User: The site in question has a leucine at its heart, between a tryptophan-bearing helix and a polar loop. The target is a TfoX C-terminal domain-containing protein from unclassified Armatimonadota, and the binder is a 67-residue minibinder.

Target: MPHRTPLTDETPVAELWNLSDLTAGWLNELGIHTHGQLAEADLYELWAELKVRHRQVSKLMFYAVWGAVHNCHWQEVPPSEKDAFEAWRATVK

Starting binder: MKKSKKLNDKEMSNELISIIFSILDSMIAEGISEDDIDDIDLDEFGKMPPEQIKEYLRKYLRRKRKK

Predicted structure:
Amino acid sequence: MPHRTPLTDETPVAELWNLSDLTAGWLNELGIHTHGQLAEADLYELWAELKVRHRQVSKLMFYAVWGAVHNCHWQEVPPSEKDAFEAWRATVK
Amino acid sequence: MKKSKKLNDKEMSNELISIIFSILDSMIAEGISEDDIDDIDLDEFGKMPPEQIKEYLRKYLRRKRKK
């Protein structure tokens, strides 16, 4: 665990954990190109916009961007964060 | 690149997420509802090697299509 590569604000989103050319491209469409920009975004609103634009987006994408921000594998998202996302998502129709 | 299957853990996670989303798009094109893709049990993926997740998701797609 302590051997994760440190992030900078300038790290391109395609180089973050859980993200790739496909998903980085989705973020680029929204003006998010670097870790610093992703870390400043409201991840719930980001997820909602991604879902509107890309029908295959699911809770996995929230886990992916959360991990990208926090420099961890998407399976390492804390259960409390997963629960909060689902509670928020239930209020948005 | 002469290495065909040797990815580090980060590269495997990144590639798998991309593959998963491509498969989900195909599932929707084949008639699986967007709501059904949110029912996929992501905790099951945490118990599998990345190469098995691709096969698991394809089996999951086939199961959903049998409605």

How do they meet?

Reply: Every structure and binding effect here comes from computation, not measurement. That leucine, target Leu60, touches binder Ile17, Ile20 and Phe21 on helix 1 and Leu42 on helix 3. Helix 1 runs from target Trp17 to target Arg55. Each variant makes substitutions in the incumbent, the best binder so far.

User: Before I order Asn14 to Ile, Ile20 to Ala, Phe21 to Asn and Leu42 to Met, do they hurt binding?

Reply: Yes, predicted binding suffers badly, and no reliable complex emerges. Phe21 normally nestles among target Thr23, Trp26, Gln56, Leu60 and Met61. A small amide probably fills that largely hydrophobic pocket poorly, though any of the substitutions could contribute.

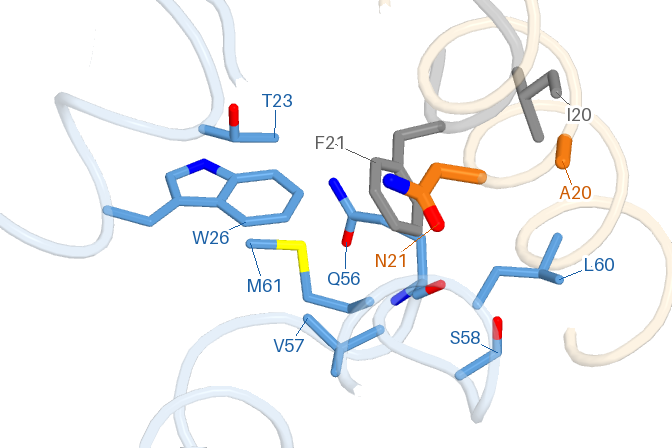
Phe21 to Asn and Ile20 to Ala near target Trp26 and Leu60, with old side chains gray, new ones orange and target residues blue. Each close-up shows one of several predicted models, with close polar atoms joined by dashes; the discussion ignores those that don't recur across predictions.

User: True or false: Ser13 to Ala with Ile17 to Val changes binding very little.

Reply: False; predicted binding improves, making this the incumbent. Both helix 1 positions let go of target Asn18, while Ala13 still rests on target Trp17 and His73, and Val17 on target Leu60 and Trp74. Slightly smaller side chains may seat the helix better.

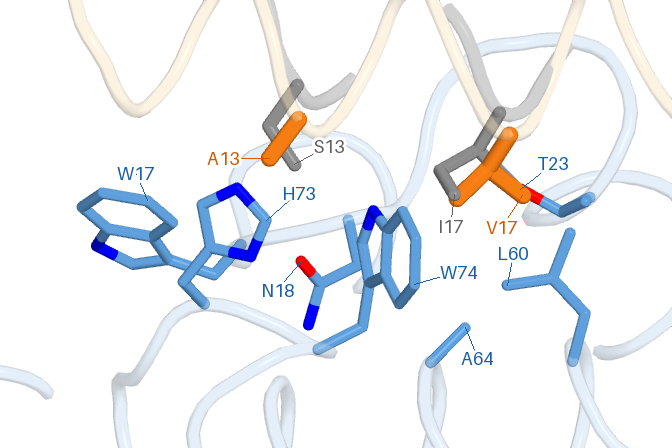
Ile17 to Val and Ser13 to Ala beside target Trp17, Leu60 and Trp74.

User: Does Ile40 to Val with Leu42 to Asn reduce affinity?

Reply: No, predicted affinity stays about level, so the incumbent stands. Loop position 40 only grazes target Lys59 either way. Asn42 keeps target Leu60 and Trp74 but loses target Lys59 and Tyr63, perhaps offset by new hydrogen bonds from helix 1.

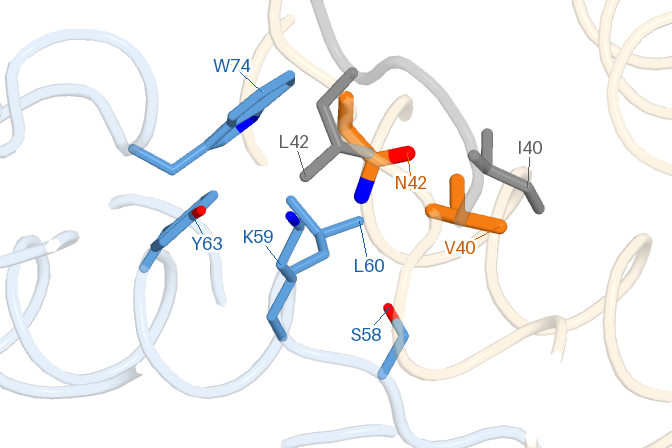
Leu42 to Asn and Ile40 to Val near target Lys59, Leu60 and Tyr63.

User: Are Asp9 to Leu, Ala13 to Arg and Ile28 to Val likely to be harmful?

Reply: Yes, very harmful in the prediction, which cannot place the binder with confidence. Ala13 lies against target Trp17 and His73, where arginine may lack room, but its effect is not isolated.

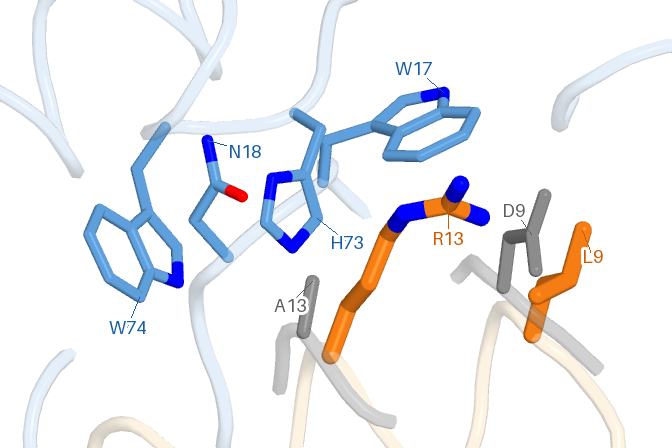
Ala13 to Arg and Asp9 to Leu beside target Trp17 and His73.

User: Before Asp38 to Asn and Leu42 to Ile go on the order sheet, do they hurt?

Reply: No, they are predicted to be essentially neutral and are not kept. On helix 2, Asn38 gives up a salt bridge to target Arg89 but hydrogen-bonds with target Lys59, plausibly an even trade. Ile42 retains most of leucine's packing.

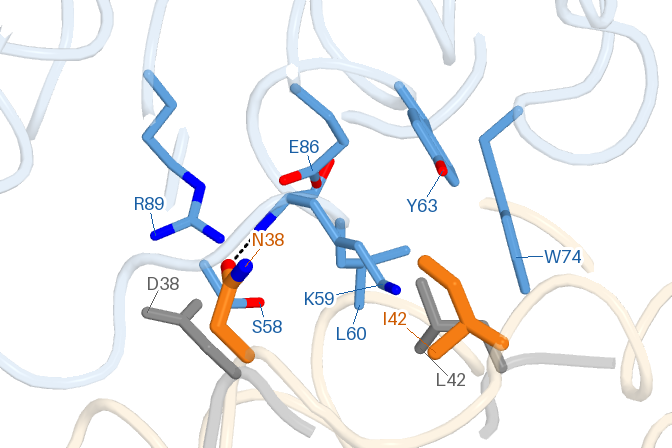
Leu42 to Ile and Asp38 to Asn near target Lys59, Tyr63 and Arg89.

User: True or false: Asp9 to Ala, Val17 to Ala and Ala29 to Ser make little difference.

Reply: False; modelled binding deteriorates. Ala9 scarcely reaches target Trp17, and Ala17 only brushes target Leu60 and Trp74. The lost packing apparently outweighs a new hydrogen bond from Ser29 to target Arg55.

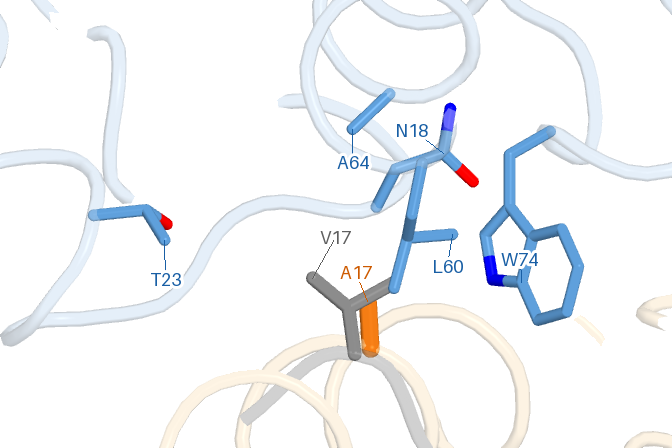
Val17 to Ala beside target Leu60 and Trp74.

User: Do Asp9 to Pro, Ala13 to Ser and Ile37 to Val reduce affinity?

Reply: No, computed affinity is much the same, and the incumbent stays. Ser13 regains its hydrogen bond to target Asn18, while Pro9 loosens against target Trp17 and Val37 leaves target Gln56. These effects may cancel, or each may be small.

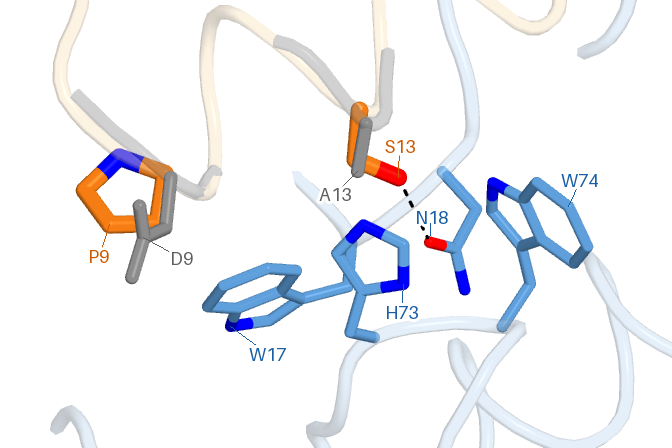
Ala13 to Ser and Asp9 to Pro near target Trp17, Asn18 and His73.

User: Are Lys10 to Phe, Asp25 to Tyr and Gly46 to Ser likely to do harm?

Reply: No, they are expected to be neutral and are set aside. Phe10 loses lysine's hydrogen bond to the target Glu15 backbone, and Tyr25 loses the salt bridge to target Arg55. Binder Glu34 takes over that bridge and Ser46 meets target Gln75, which may compensate.

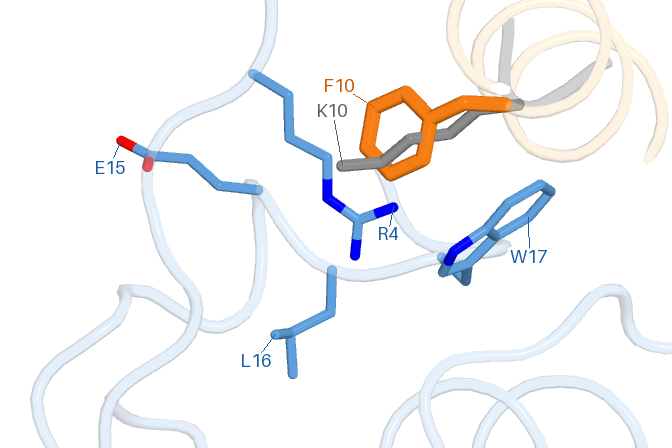
Lys10 to Phe beside target Glu15, Leu16 and Trp17.

User: Before I order Val17 to Tyr with Ile28 to Leu, does the pair hurt binding?

Reply: Yes, predicted binding suffers greatly, with no dependable bound arrangement. Valine fits against target Leu60 and Trp74, and a bulky ring there could push the helix away, although this variant cannot exclude a role for Leu28.

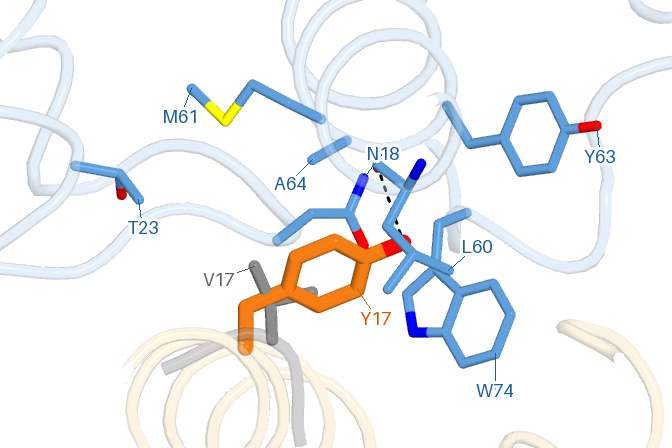
Val17 to Tyr among target Leu60, Ala64 and Trp74.

User: True or false: Lys3 to Tyr, Ser18 to Asp and Leu24 to Asn barely affect binding.

Reply: False; computed binding improves, and this becomes the incumbent. Glancing contacts on helix 1 turn into hydrogen bonds, from Asp18 to target Ser20 and from Asn24 to the target Gln56 backbone. Matching those polar groups probably helps, since position 3 makes no lasting contact.

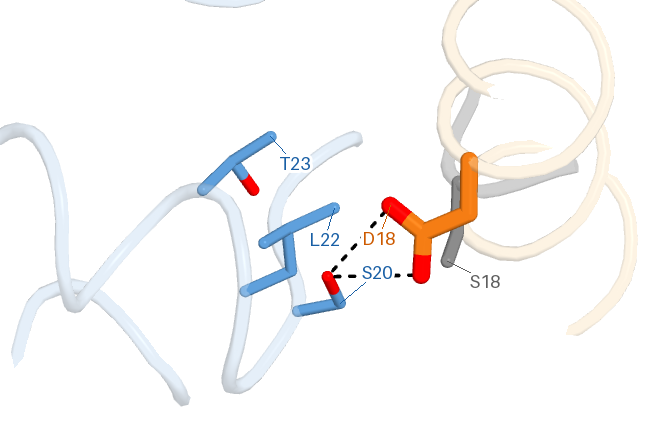
Ser18 to Asp near target Ser20, Leu22 and Thr23.

User: Does Lys10 to Val with Asp18 to Ala reduce affinity?

Reply: Yes, it reduces predicted affinity. Val10 still touches target Trp17, but the hydrogen bonds to target Glu15 and Ser20 disappear, as neither new side chain has a polar group. Either loss could matter.

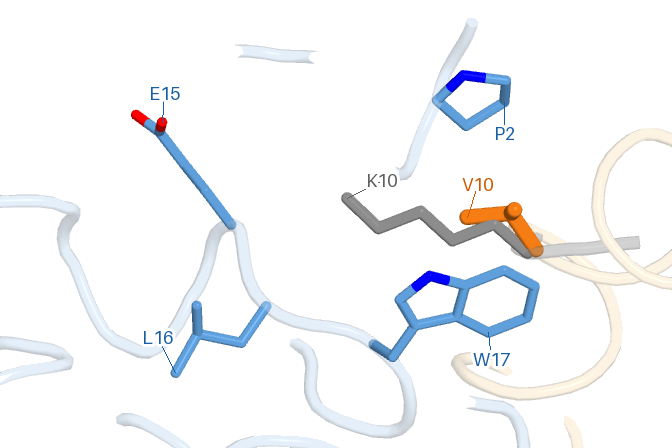
Lys10 to Val beside target Glu15 and Trp17.

User: Is Lys10 to Ala with Asp18 to Gly likely to be harmful?

Reply: Yes, the prediction is weaker binding. The same hydrogen bonds vanish, and glycine may also loosen the helix. A similar result with different replacements suggests that the problem lies in what is removed.

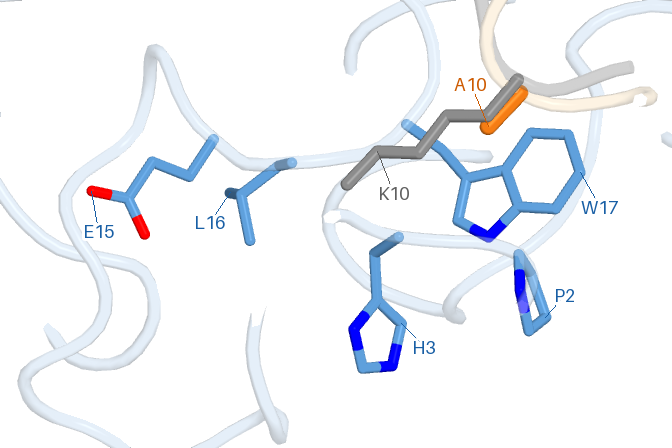
Lys10 to Ala near target Glu15, Leu16 and Trp17.

User: If I order Asp25 to Gly with Ala29 to Gly, does binding suffer?

Reply: No, it is essentially unchanged in the model, and the incumbent holds. Gly25 loses the salt bridge to target Arg55, which Ala29 only skims to begin with. Binder Glu34 again pairs with that arginine, possibly covering the loss.

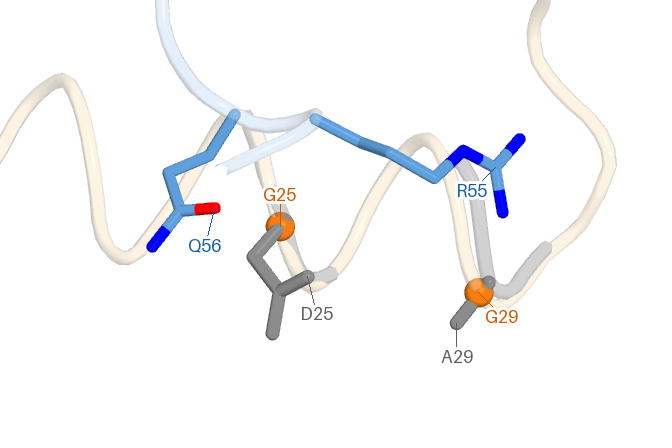
Asp25 to Gly and Ala29 to Gly beside target Arg55 and Gln56.

User: True or false: Met12 to Gln, Asn24 to Phe, Leu42 to Asp and Phe45 to Ile change binding very little.

Reply: True, by prediction, so none is kept. Phe24 trades a hydrogen bond for added packing on target Ser58. Asp42 leaves target Tyr63 but bonds to the target Leu60 backbone, Ile45 loses target Trp74, and position 12 stays off the interface. Gains and losses seem to balance.

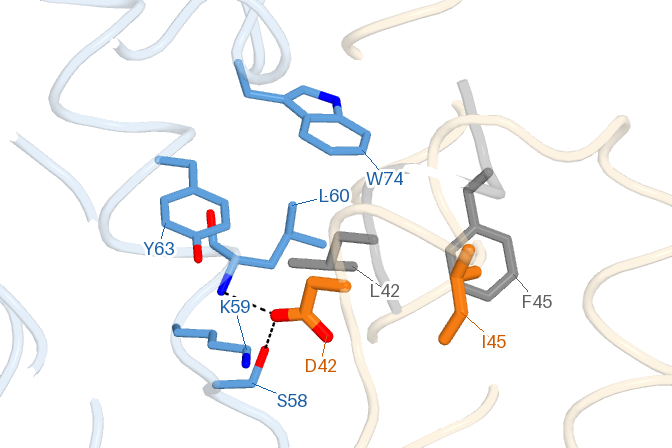
Leu42 to Asp and Phe45 to Ile near target Leu60, Tyr63 and Trp74.

User: Does Lys10 to Met with Ile28 to Val reduce affinity?

Reply: Yes, modelled affinity falls. Met10 lies along target Leu16 and Trp17 but lacks the amine that bonds to the target Glu15 backbone. Val28 still touches target Arg55, so suspicion falls on losing lysine, though helix 2 also sheds contacts with target Gln56 and Ser58.

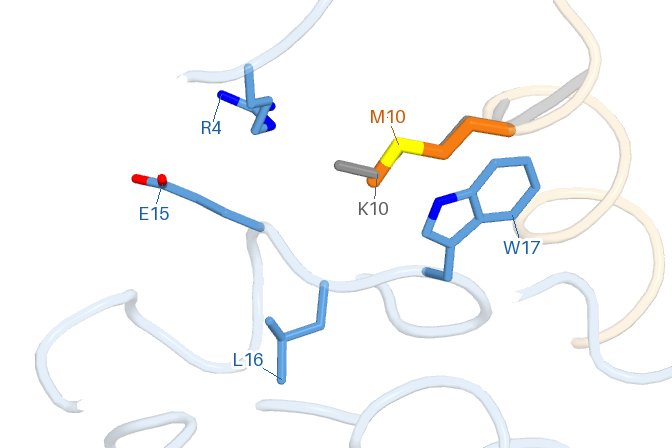
Lys10 to Met beside target Glu15, Leu16 and Trp17.

User: Are Ala13 to His, Asn14 to His and Ile37 to Arg likely to be harmful?

Reply: Yes, severe harm is predicted, and the binder finds no convincing placement. In the incumbent, Ala13 and Asn14 sit against the target loop from Trp17 to Leu19, which histidine rings might crowd. Arg37 could also disturb the packing on target Gln56.

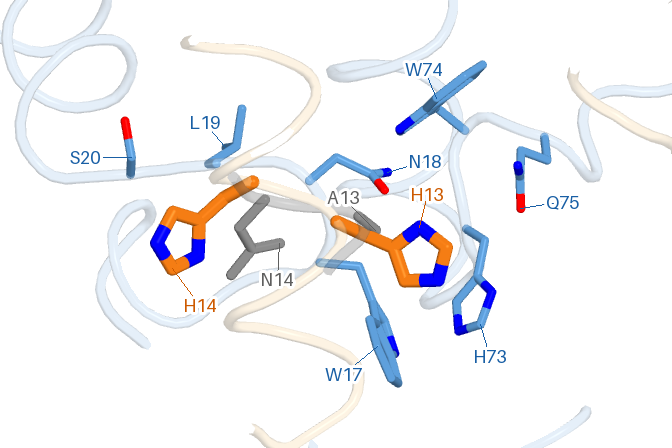
Asn14 to His and Ala13 to His near target Trp17, Asn18 and His73.

User: Before I order Asp9 to Lys, Asn14 to Leu, Ile20 to Val and Phe45 to Val, do they hurt?

Reply: No, they actually help predicted binding, and all enter the incumbent. Leu14 gives up hydrogen bonds to the target backbone but packs along target Asn18, Leu19 and now Ser20. Lys9 keeps target Trp17, Val20 keeps target Leu60, and Val45 loses target Trp74. Leucine's broader packing may contribute, but the contacts do not settle the cause.

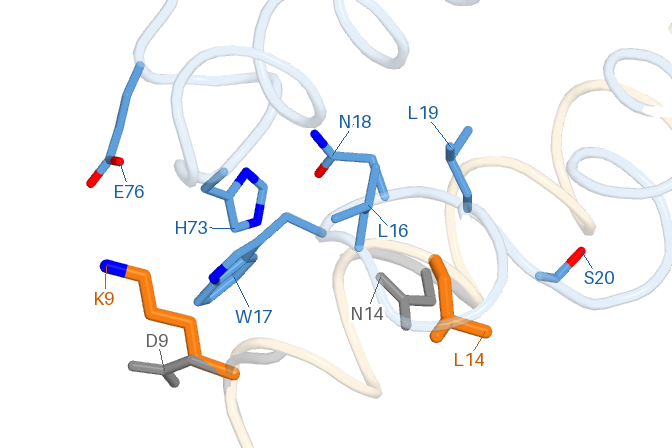
Asn14 to Leu and Asp9 to Lys beside target Trp17, Asn18, Leu19 and Ser20.

User: True or false: Leu16 to Lys with Ile28 to Leu changes binding very little.

Reply: False; predicted binding improves, and both are kept. Position 16 still meets target Trp74 and position 28 target Arg55, whose salt bridge passes from binder Asp25 to Glu34. That does not clearly explain the gain. Leu28 being tolerated here does point to Tyr17 as the earlier problem.

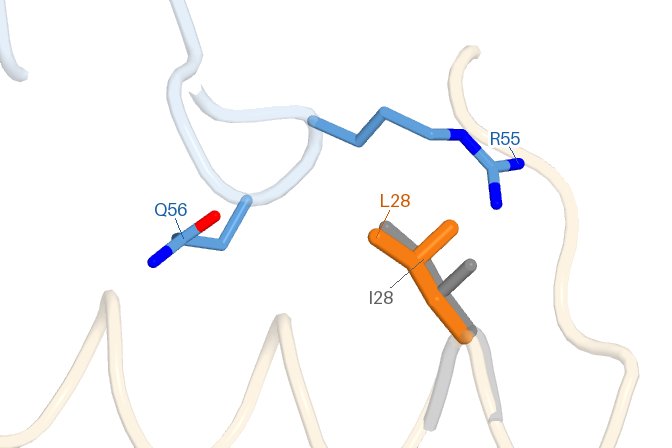
Ile28 to Leu beside target Arg55 and Gln56.

User: Which design comes out best, and what does this target want?

Reply: That last variant, predicted to bind far better than the start and with a confidently modelled interface: MKYSKKLNKKEMALEKVDIVFSINDSMLAEGISEDDIDDIDLDEVGKMPPEQIKEYLRKYLRRKRKK

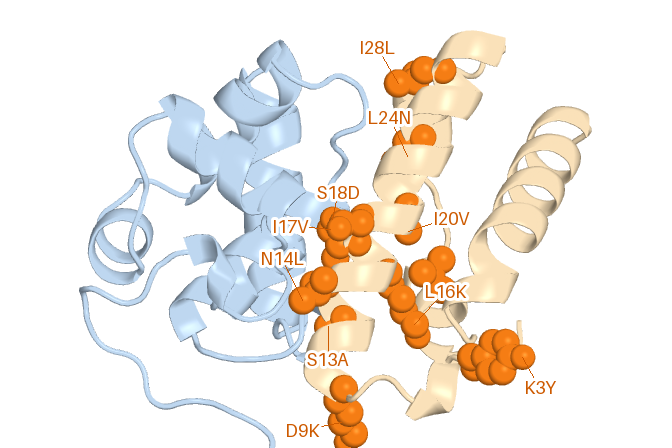
The whole final complex, with the target pale blue, the binder pale orange and side chains that differ from the start as orange spheres.

The predictions favor a closely fitted hydrophobic face on binder helix 1: Phe21 in the pocket by target Trp26 and Met61, Val17 and Val20 on target Leu60, Ala13 against target Trp17 and His73, and Leu14 along the neighboring target loop. Around it, they favor hydrogen-bonding side chains, with Lys10 reaching the target Glu15 backbone, Asp18 target Ser20 and, less critically, Asn24 target Gln56. An acid at binder position 25 or 34 can serve target Arg55, while binder positions 9, 42 and 45 are permissive.

They disfavor bulk at binder positions 13 and 17, shrinking Val17 to alanine, a small polar replacement for Phe21, and removing the hydrogen bonds of Lys10 and Asp18 without compensation. Because every variant combines substitutions, each of these single-position preferences remains an inference.